# A nanobody at the strands of a Hymenobacter DUF3846 protein

An aspartate, flanked by valines on a largely hydrophobic strand, marked the binding site on this target, a DUF3846 domain-containing protein from Hymenobacter.

Target sequence: MNATLYLPHQSPRAVSVEGLTLPDPTTGLVRIPEPVPALMGCPRGLVDVLASGPQYVAYSVFDCEGKINQAAMVALAEASGVGFELDDEDTILCGPVLVVTSS

Starting nanobody: QVQLVESGGGLVQPGGSLRLSCAASGFTSGIKQMTWVRQAPGKGPEWIADIIRGIPINRDDSTKGRFTISRDNAKNTLYLQMTSLKPEDTALYYCTALAGLIPGEDYFQLYRGPGTQVTVSS

Predicted complex (target, then binder):
């Protein structure tokens, strides 16, 4: 399992996977792992879930006024196995993004 | 409370068509992603396609061009239009839905329906 933090205008940074999990779609409710708010540098109440699949989960900070994070958009497309249409302002990712993947 | 209910499955001849529906209700926040998954007996799950933020995404090359995912946001209903069906498409088809945080909690909702059976008989 790998976890990568994407900050706008910075190189991606590998972070500790301790306490992180991938969501299980059979359980119905998924708790935000305890390390996530601290890794993202935000209050727990501002953590959002962008997308999830069998081999990944992506978290963001709930803030549409943040700096654009193009590297995170590319990484999410790679982790999901499909490309996004990234020219729409409503699909642009801003601020910190944490992507957790299975190895 | 929270429900995903699939319908539209059944028995069909090879080369036939079916349209599956998945009606979502009881979610406390907006649904961000909906997915069709299929599973045949004795096999692992296969992810067919998703809609994430209104964008349809194909996940399975074997159904690409034959299956089309769509969503009616006003009805919170996900569709799978299936054409040129093959015996290999025989499976339980179910949907999943991802919603944001439950207000006042640190959980998000990731649910799966009971599924609808599709049988393509040779």
């Amino acid at each position: 399992m790998n976890a990568t933090l994407y900050l706008p205008h910075q190189s991606p940074r590998a972070v500790s996977v301790e306490g992180l999990t991938l969501p299980d779609p059979t359980t119905g409710l998924v708790r935000i792992p305890e390390p996530v708010p601290a890794l993202m540098g935000c209050p727990r109440g501002l953590v959002d879930v962008l997308a999830s699949g069998p081999q990944y989960v992506a978290y963001s900070v709930f803030d549409c006024e943040g700096k654009i994070n193009q590297a995170a958009m590319v990484a999410l497309a790679e982790a999901s196995g499909v490309g996004f249409e990234l020219d729409d302002e409503d699909t642009i990712l801003c601020g910190p993004v944490l992507v957790v993947t299975s190895s | 409370q929270v429900q995903l209910v699939e319908s539209g499955g059944g028995l069909v001849q090879p080369g036939g068509s079916l349209r599956l529906s998945c009606a979502a209700s009881g979610f406390t926040s907006g649904i961000k992603q909906m997915t069709w998954v299929r599973q045949a007996p004795g096999k692992g799950p296969e992810w067919i396609a998703d809609i994430i933020r209104g964008i349809p995404i194909n996940r399975d090359d074997s159904t690409k061009g034959r299956f089309t995912i769509s969503r009616d946001n006003a009805k919170n209903t996900l569709y799978l239009q299936m054409t040129s069906l093959k015996p290999e498409d025989t499976a339980l088809y179910y949907c999943t839905a991802l919603a944001g945080l439950i207000p006042g909690e640190d959980y998000f909702q990731l649910y799966r329906g009971p599924g609808t059976q599709v049988t393509v008989s040779s």

All structures and binding changes came from computational prediction, and none was measured in the laboratory. Numbering ran sequentially along each chain, without an antibody scheme. Every mutation was made in the binder, on the best design so far, called the template.

## CDR3 along the target's strands and loops

For Ile102 to Leu, in CDR3, the predicted affinity improved. Isoleucine had no stable contact, whereas leucine grazed target Phe62. Nearby, binder Leu101 gained packing against target Asp48, binder Pro103 met target Phe62, and binder Gly104 formed a backbone hydrogen bond with target Gly45. Moving the side-chain branch away from the backbone may have helped the loop settle. This design became the template.

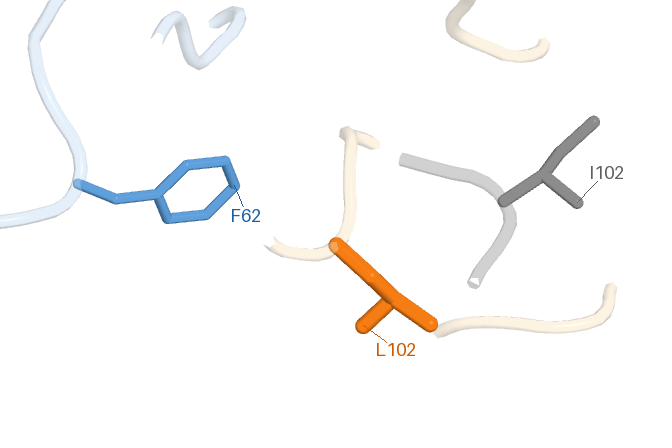
Ile102 to Leu near target Phe62, with the old binder laid onto the new pose, the old side chain gray, the new orange and the target blue. These views use one predicted model apiece and draw its polar contacts as dashes; the text follows the consensus of the predictions, so the two can differ.

Looking at Tyr107 to Met, the predicted binding verdict was strongly unfavorable. The tyrosine had rested against target Leu29 and Arg31, but the methionine design could not be placed with confidence. A flexible chain was probably a poor substitute for a broad ring against those side chains.

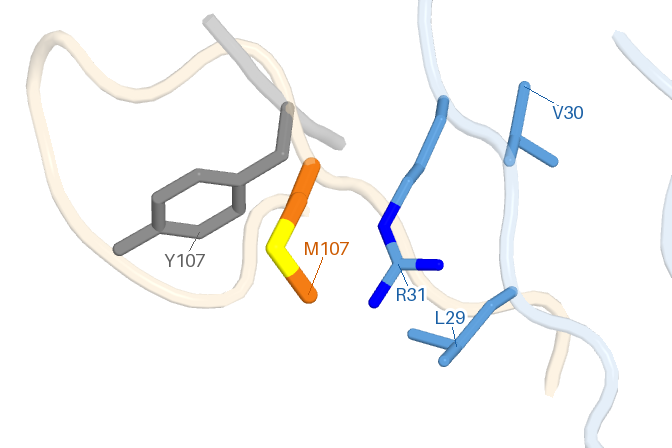
Tyr107 to Met beside target Leu29, Val30 and Arg31.

The modelled interaction of the Leu102 to Val design lost strength against the template. The light touch on target Phe62 disappeared, as did packing by binder Leu101 and Pro103 on that ring and by Leu101 on target Asp48. Valine, like isoleucine, branches next to the backbone, suggesting that this shape suited the loop less well.

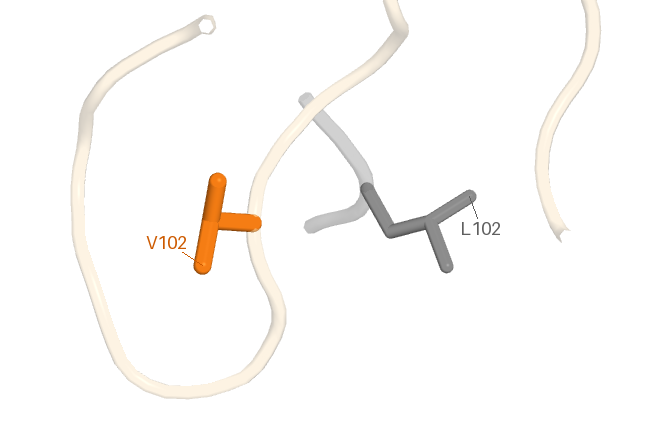
Leu102 to Val, with the old binder laid onto the new pose and no target residue near enough to draw.

In predicted binding, the Leu98 to Pro design was severely impaired. This CDR3 leucine had covered target Val49, Ala51 and Ser52, and no reliable arrangement emerged with proline. Proline has less reach and lacks a backbone NH, so lost packing or a distorted loop could have been responsible.

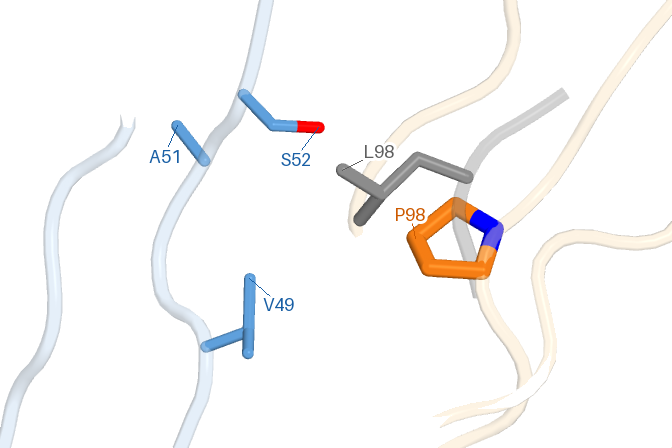
Leu98 to Pro beside target Val49, Ala51 and Ser52.

## Target Asp48 and its surroundings

Lys32 to Met, in CDR1, left the binder's predicted hold looser than the template's. Lysine had formed a salt bridge with target Asp48 and a hydrogen bond to the backbone of target Val49. Methionine's uncharged side chain could supply neither, which may explain why the binder's placement became uncertain.

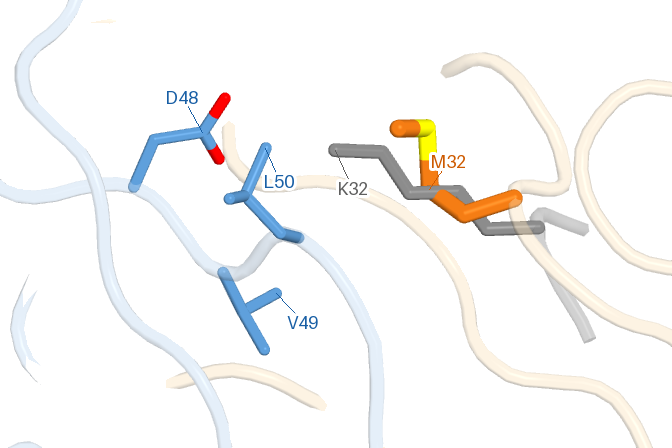
Lys32 to Met beside target Asp48, Val49 and Leu50.

For Leu101 to Pro, in CDR3, the computed affinity improved. Both residues packed against target Asp48 and Phe62, but proline exchanged a contact with target Ile32 for one with Val49. Its ring may have steadied a useful bend while presenting a compact nonpolar surface. The mutation was carried forward.

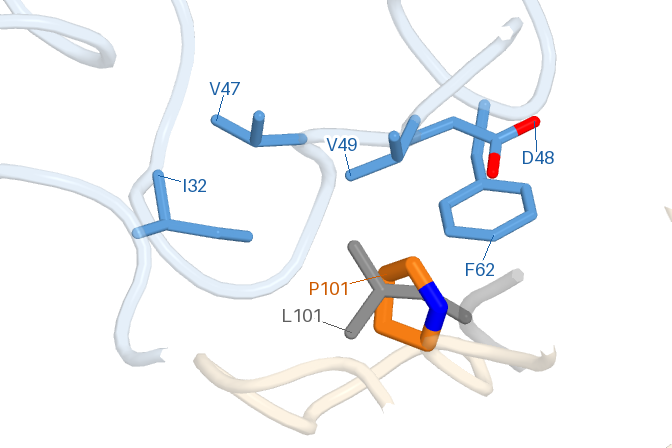
Leu101 to Pro among target Ile32, Asp48, Val49 and Phe62.

Looking at Thr96 to Lys, Leu102 to Val and Tyr107 to Trp together, all in CDR3, the computed binding verdict was strongly unfavorable. Lysine only brushed target Pro25, where threonine had packed. Valine kept a light touch on target Phe62, and tryptophan reached target Arg31 as well as Leu29. Binder Leu98 lost target Ser52, and binder Leu110 lost target Pro23 and Pro25. Valine had already fared worse alone, but the large decline could not be assigned to one mutation.

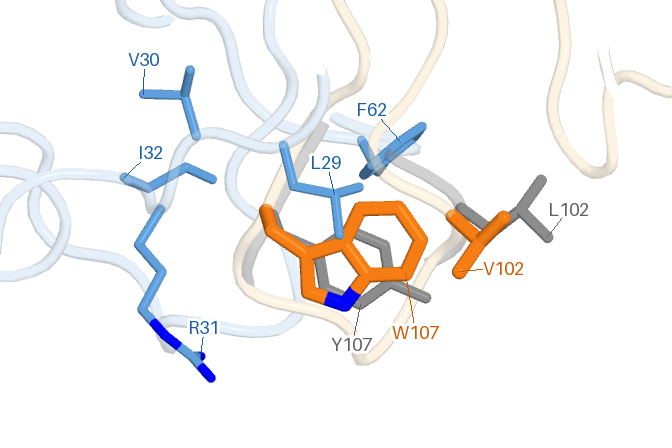
Tyr107 to Trp and Leu102 to Val with target Leu29, Arg31 and Phe62.

The predicted interaction of the Lys32 to Arg design lost much strength against the template. Arginine preserved the salt bridge with target Asp48, so the contacts did not explain the loss. Keeping the positive charge was apparently not sufficient in this template.

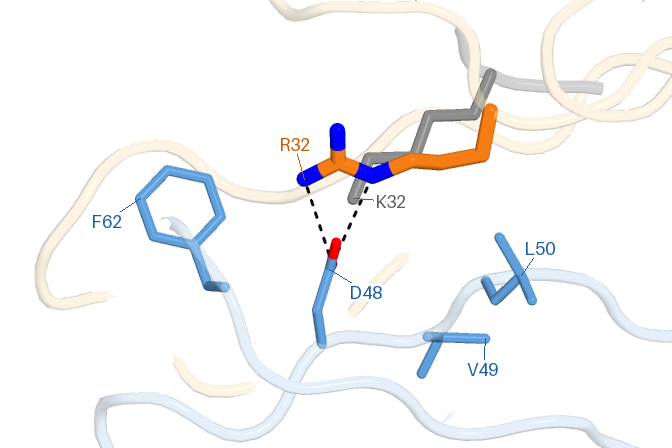
Lys32 to Arg beside target Asp48, Val49, Leu50 and Phe62.

In modelled binding, the design combining Asn58 to Val, Pro101 to Val and Tyr111 to Thr was impaired. Position 58, in CDR2, made no lasting contact either way. Binder Val101 kept target Asp48 and Phe62 and added a backbone hydrogen bond to Asp48, but lost target Val49. Binder Thr111 only skimmed target Pro25 and Gly28, where tyrosine had lain against Gly28. Gains elsewhere, including a salt bridge from binder Asp106 to target Arg44, apparently did not compensate, and the individual effects remained unresolved.

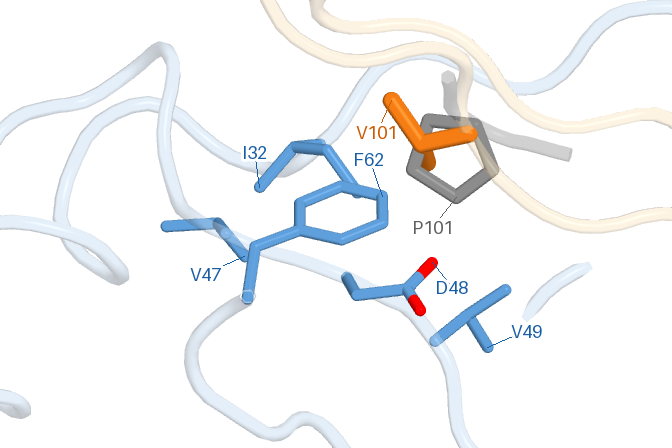
Pro101 to Val among target Asp48, Val49 and Phe62.

Lys32 to Glu left the predicted hold on the target far looser. The mutation put a negative charge where lysine had paired with target Asp48, and no dependable complex resulted. Repulsion between carboxylates was a plausible cause, although arginine's result showed that charge was only part of the matter.

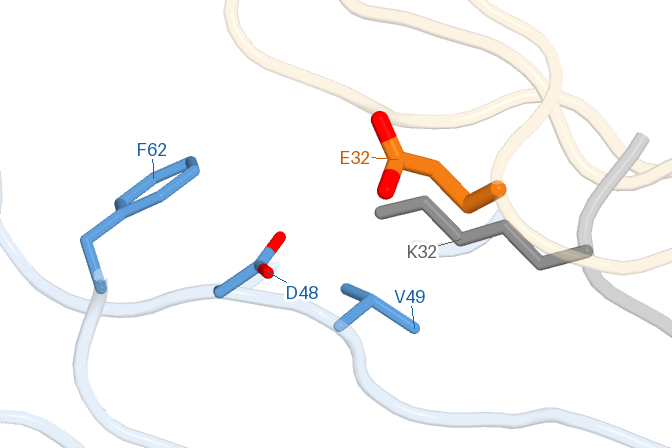
Lys32 to Glu beside target Asp48, Val49 and Phe62.

## The hydrophobic faces of the strands

For Phe108 to Gly, in CDR3, the expected affinity was essentially unaltered, and the template stayed. Packing against target Pro23, Val30, Ile32 and Val49 vanished, while the backbone hydrogen bond with Val30 survived. Contacts elsewhere were both lost and gained. New ones, such as binder Gln33 with target Tyr56 and binder Ile52 with target Leu50, may have offset the missing ring.

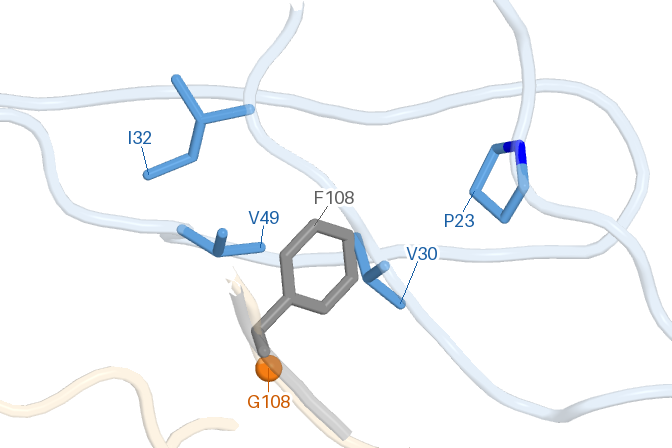
Phe108 to Gly among target Pro23, Val30, Ile32 and Val49.

Looking at Ile52 to Leu, in CDR2, the predicted binding verdict was strongly unfavorable. Leucine reached target Leu50 in addition to Ala51, but the binder shifted. Despite some new contacts, binder Pro101 lost target Asp48 and Val49, and binder Pro103 lost target Phe62. The altered branching may have bought local packing at the expense of CDR3's fit.

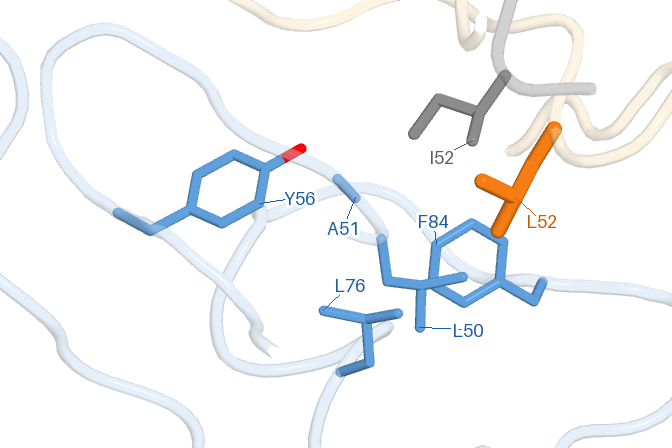
Ile52 to Leu near target Leu50, Ala51 and Tyr56.

The computed interaction of the Phe108 to Val design lost strength against the template. Valine kept the backbone hydrogen bond and the packing with target Val30 and Val49, but missed Pro23 and Ile32. Binder Leu98 also came away from target Val49, Ala51 and Ser52. Since glycine had been tolerated, smaller size alone could not explain this, and valine's branched shape may have disturbed the loop.

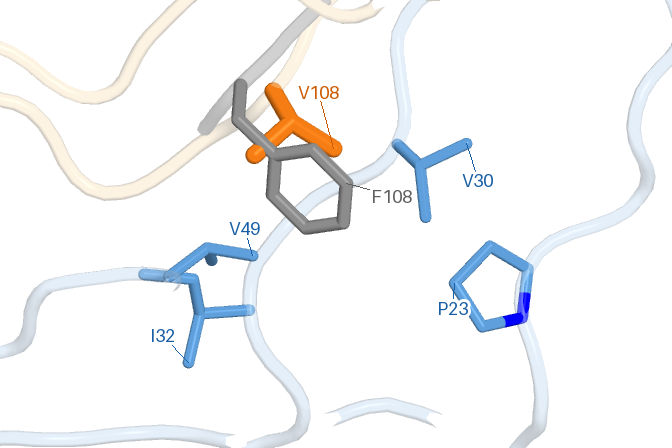
Phe108 to Val among target Pro23, Val30, Ile32 and Val49.

Together, Lys32 to Arg, Phe108 to Trp and Leu110 to Val left the predicted hold tighter, and this design became the template. Arginine retained the salt bridge with target Asp48. Tryptophan kept the backbone bond, packed against target Val30, Ile32, Asp48 and Val49, and added a hydrogen bond to Asp48, which its ring NH can donate. Valine only grazed target Gly28 and Ser52, giving up leucine's backbone bond to Gly28 and packing on target Pro23 and Pro25.

The binder shifted, bringing its Gln33, Ile52 and Arg53 against target Tyr56, Leu50 and Leu93, respectively, while its Leu98 and Pro101 lost some packing. Arginine alone had fared much worse, so its effect seemed to depend on its companions, and no single mutation could take the credit.

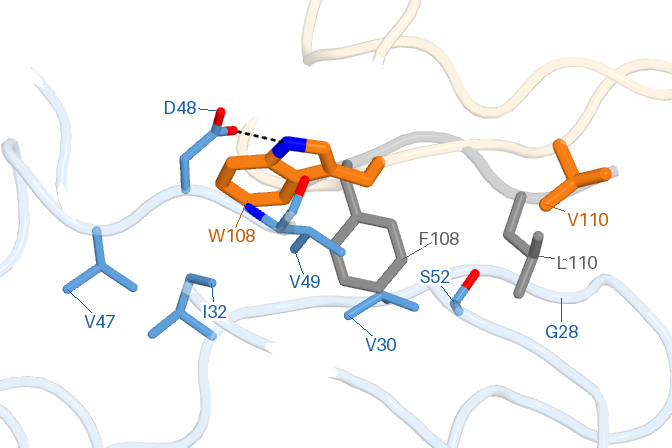
Phe108 to Trp and Leu110 to Val with target Gly28, Val30, Ile32, Asp48, Val49 and Ser52.

## CDR2 at the helix and CDR3 at the strands

For Ile55 to Val, in CDR2, the predicted affinity was about the same, and the template was retained. Both side chains packed against Met73 on the target helix, while the second target contact moved from Phe84 to Thr91. Either branched, nonpolar residue seemed adequate here.

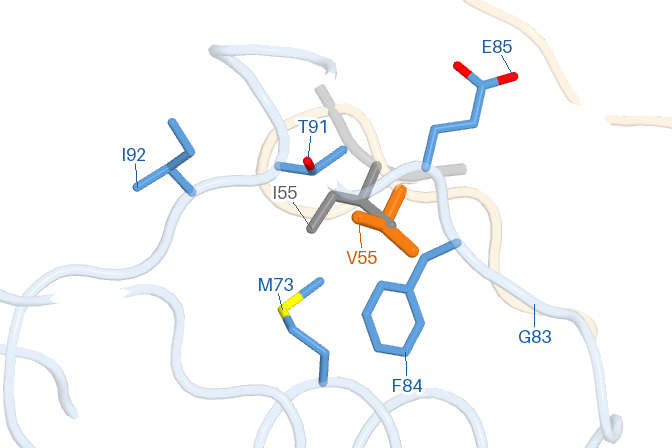
Ile55 to Val near target Met73, Phe84 and Thr91.

Looking at Trp108 to Gly, the computed binding verdict was neutral, so tryptophan stayed. Of its contacts, only the backbone hydrogen bond with target Val30 remained, and binder Asp106 lost its salt bridge with target Arg31. Binder Leu98 gained packing against target Val30 and Val49, perhaps compensating for the ring.

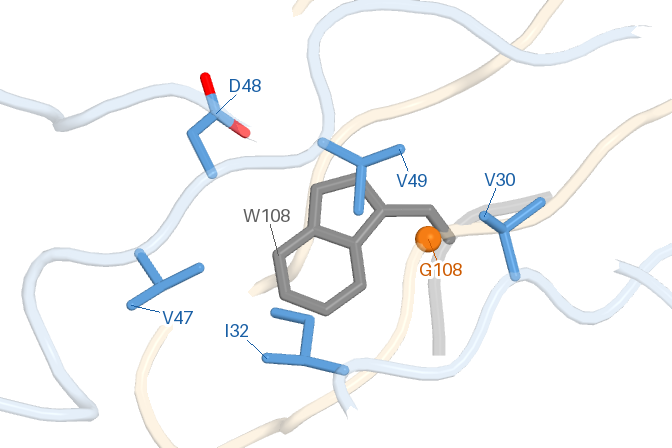
Trp108 to Gly among target Val30, Ile32, Asp48 and Val49.

The modelled interaction of the Arg59 to Asn design lost strength against the template. This CDR2 arginine had hydrogen-bonded to target Tyr56 and the backbone of target Leu76, while lying against Ser80 on the target helix. Asparagine made no persistent contact, probably because it was too short to span the gap.

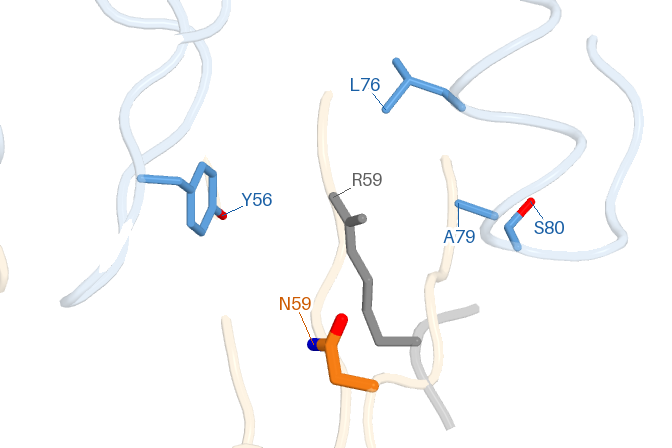
Arg59 to Asn near target Tyr56, Leu76 and Ser80.

## The interface as a whole

The best design carried Arg32, Pro101, Leu102, Trp108 and Val110. Its predicted binding was far better than the starting nanobody's, with moderate confidence in the modelled interface.

Final sequence: QVQLVESGGGLVQPGGSLRLSCAASGFTSGIRQMTWVRQAPGKGPEWIADIIRGIPINRDDSTKGRFTISRDNAKNTLYLQMTSLKPEDTALYYCTALAGPLPGEDYWQVYRGPGTQVTVSS

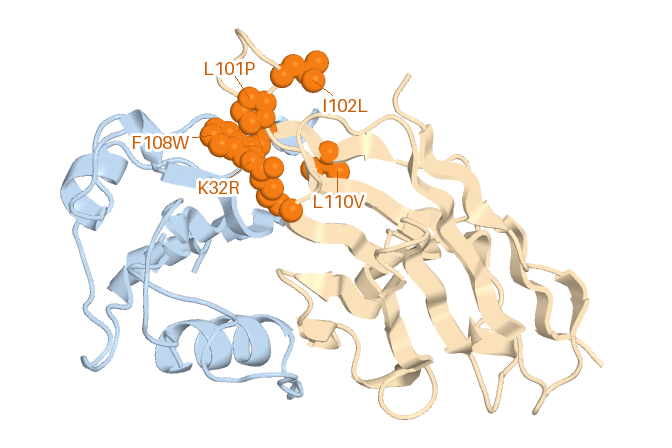
The final complex, with the target pale blue, the binder pale orange and side chains that differ from the start as orange spheres.

The predictions favored a binder that paired a positive side chain at position 32 with target Asp48 and covered the neighboring strand with Ile52 and Leu98. Lysine suited position 32, while arginine was favored only in the design with Trp108 and Val110. In CDR3, the preferences were proline at 101, leucine at 102, and tyrosine at 107 against target Leu29 and Arg31. Binder position 108 accepted an aromatic ring or glycine, each keeping a backbone bond to target Val30. Toward the helix, CDR2 fared well with isoleucine or valine at 55 and a long hydrogen-bond donor, arginine, at 59.

The predictions argued against methionine or glutamate at binder position 32, leucine at 52, asparagine at 59, proline at 98, methionine at 107, and valine at 102 or 108.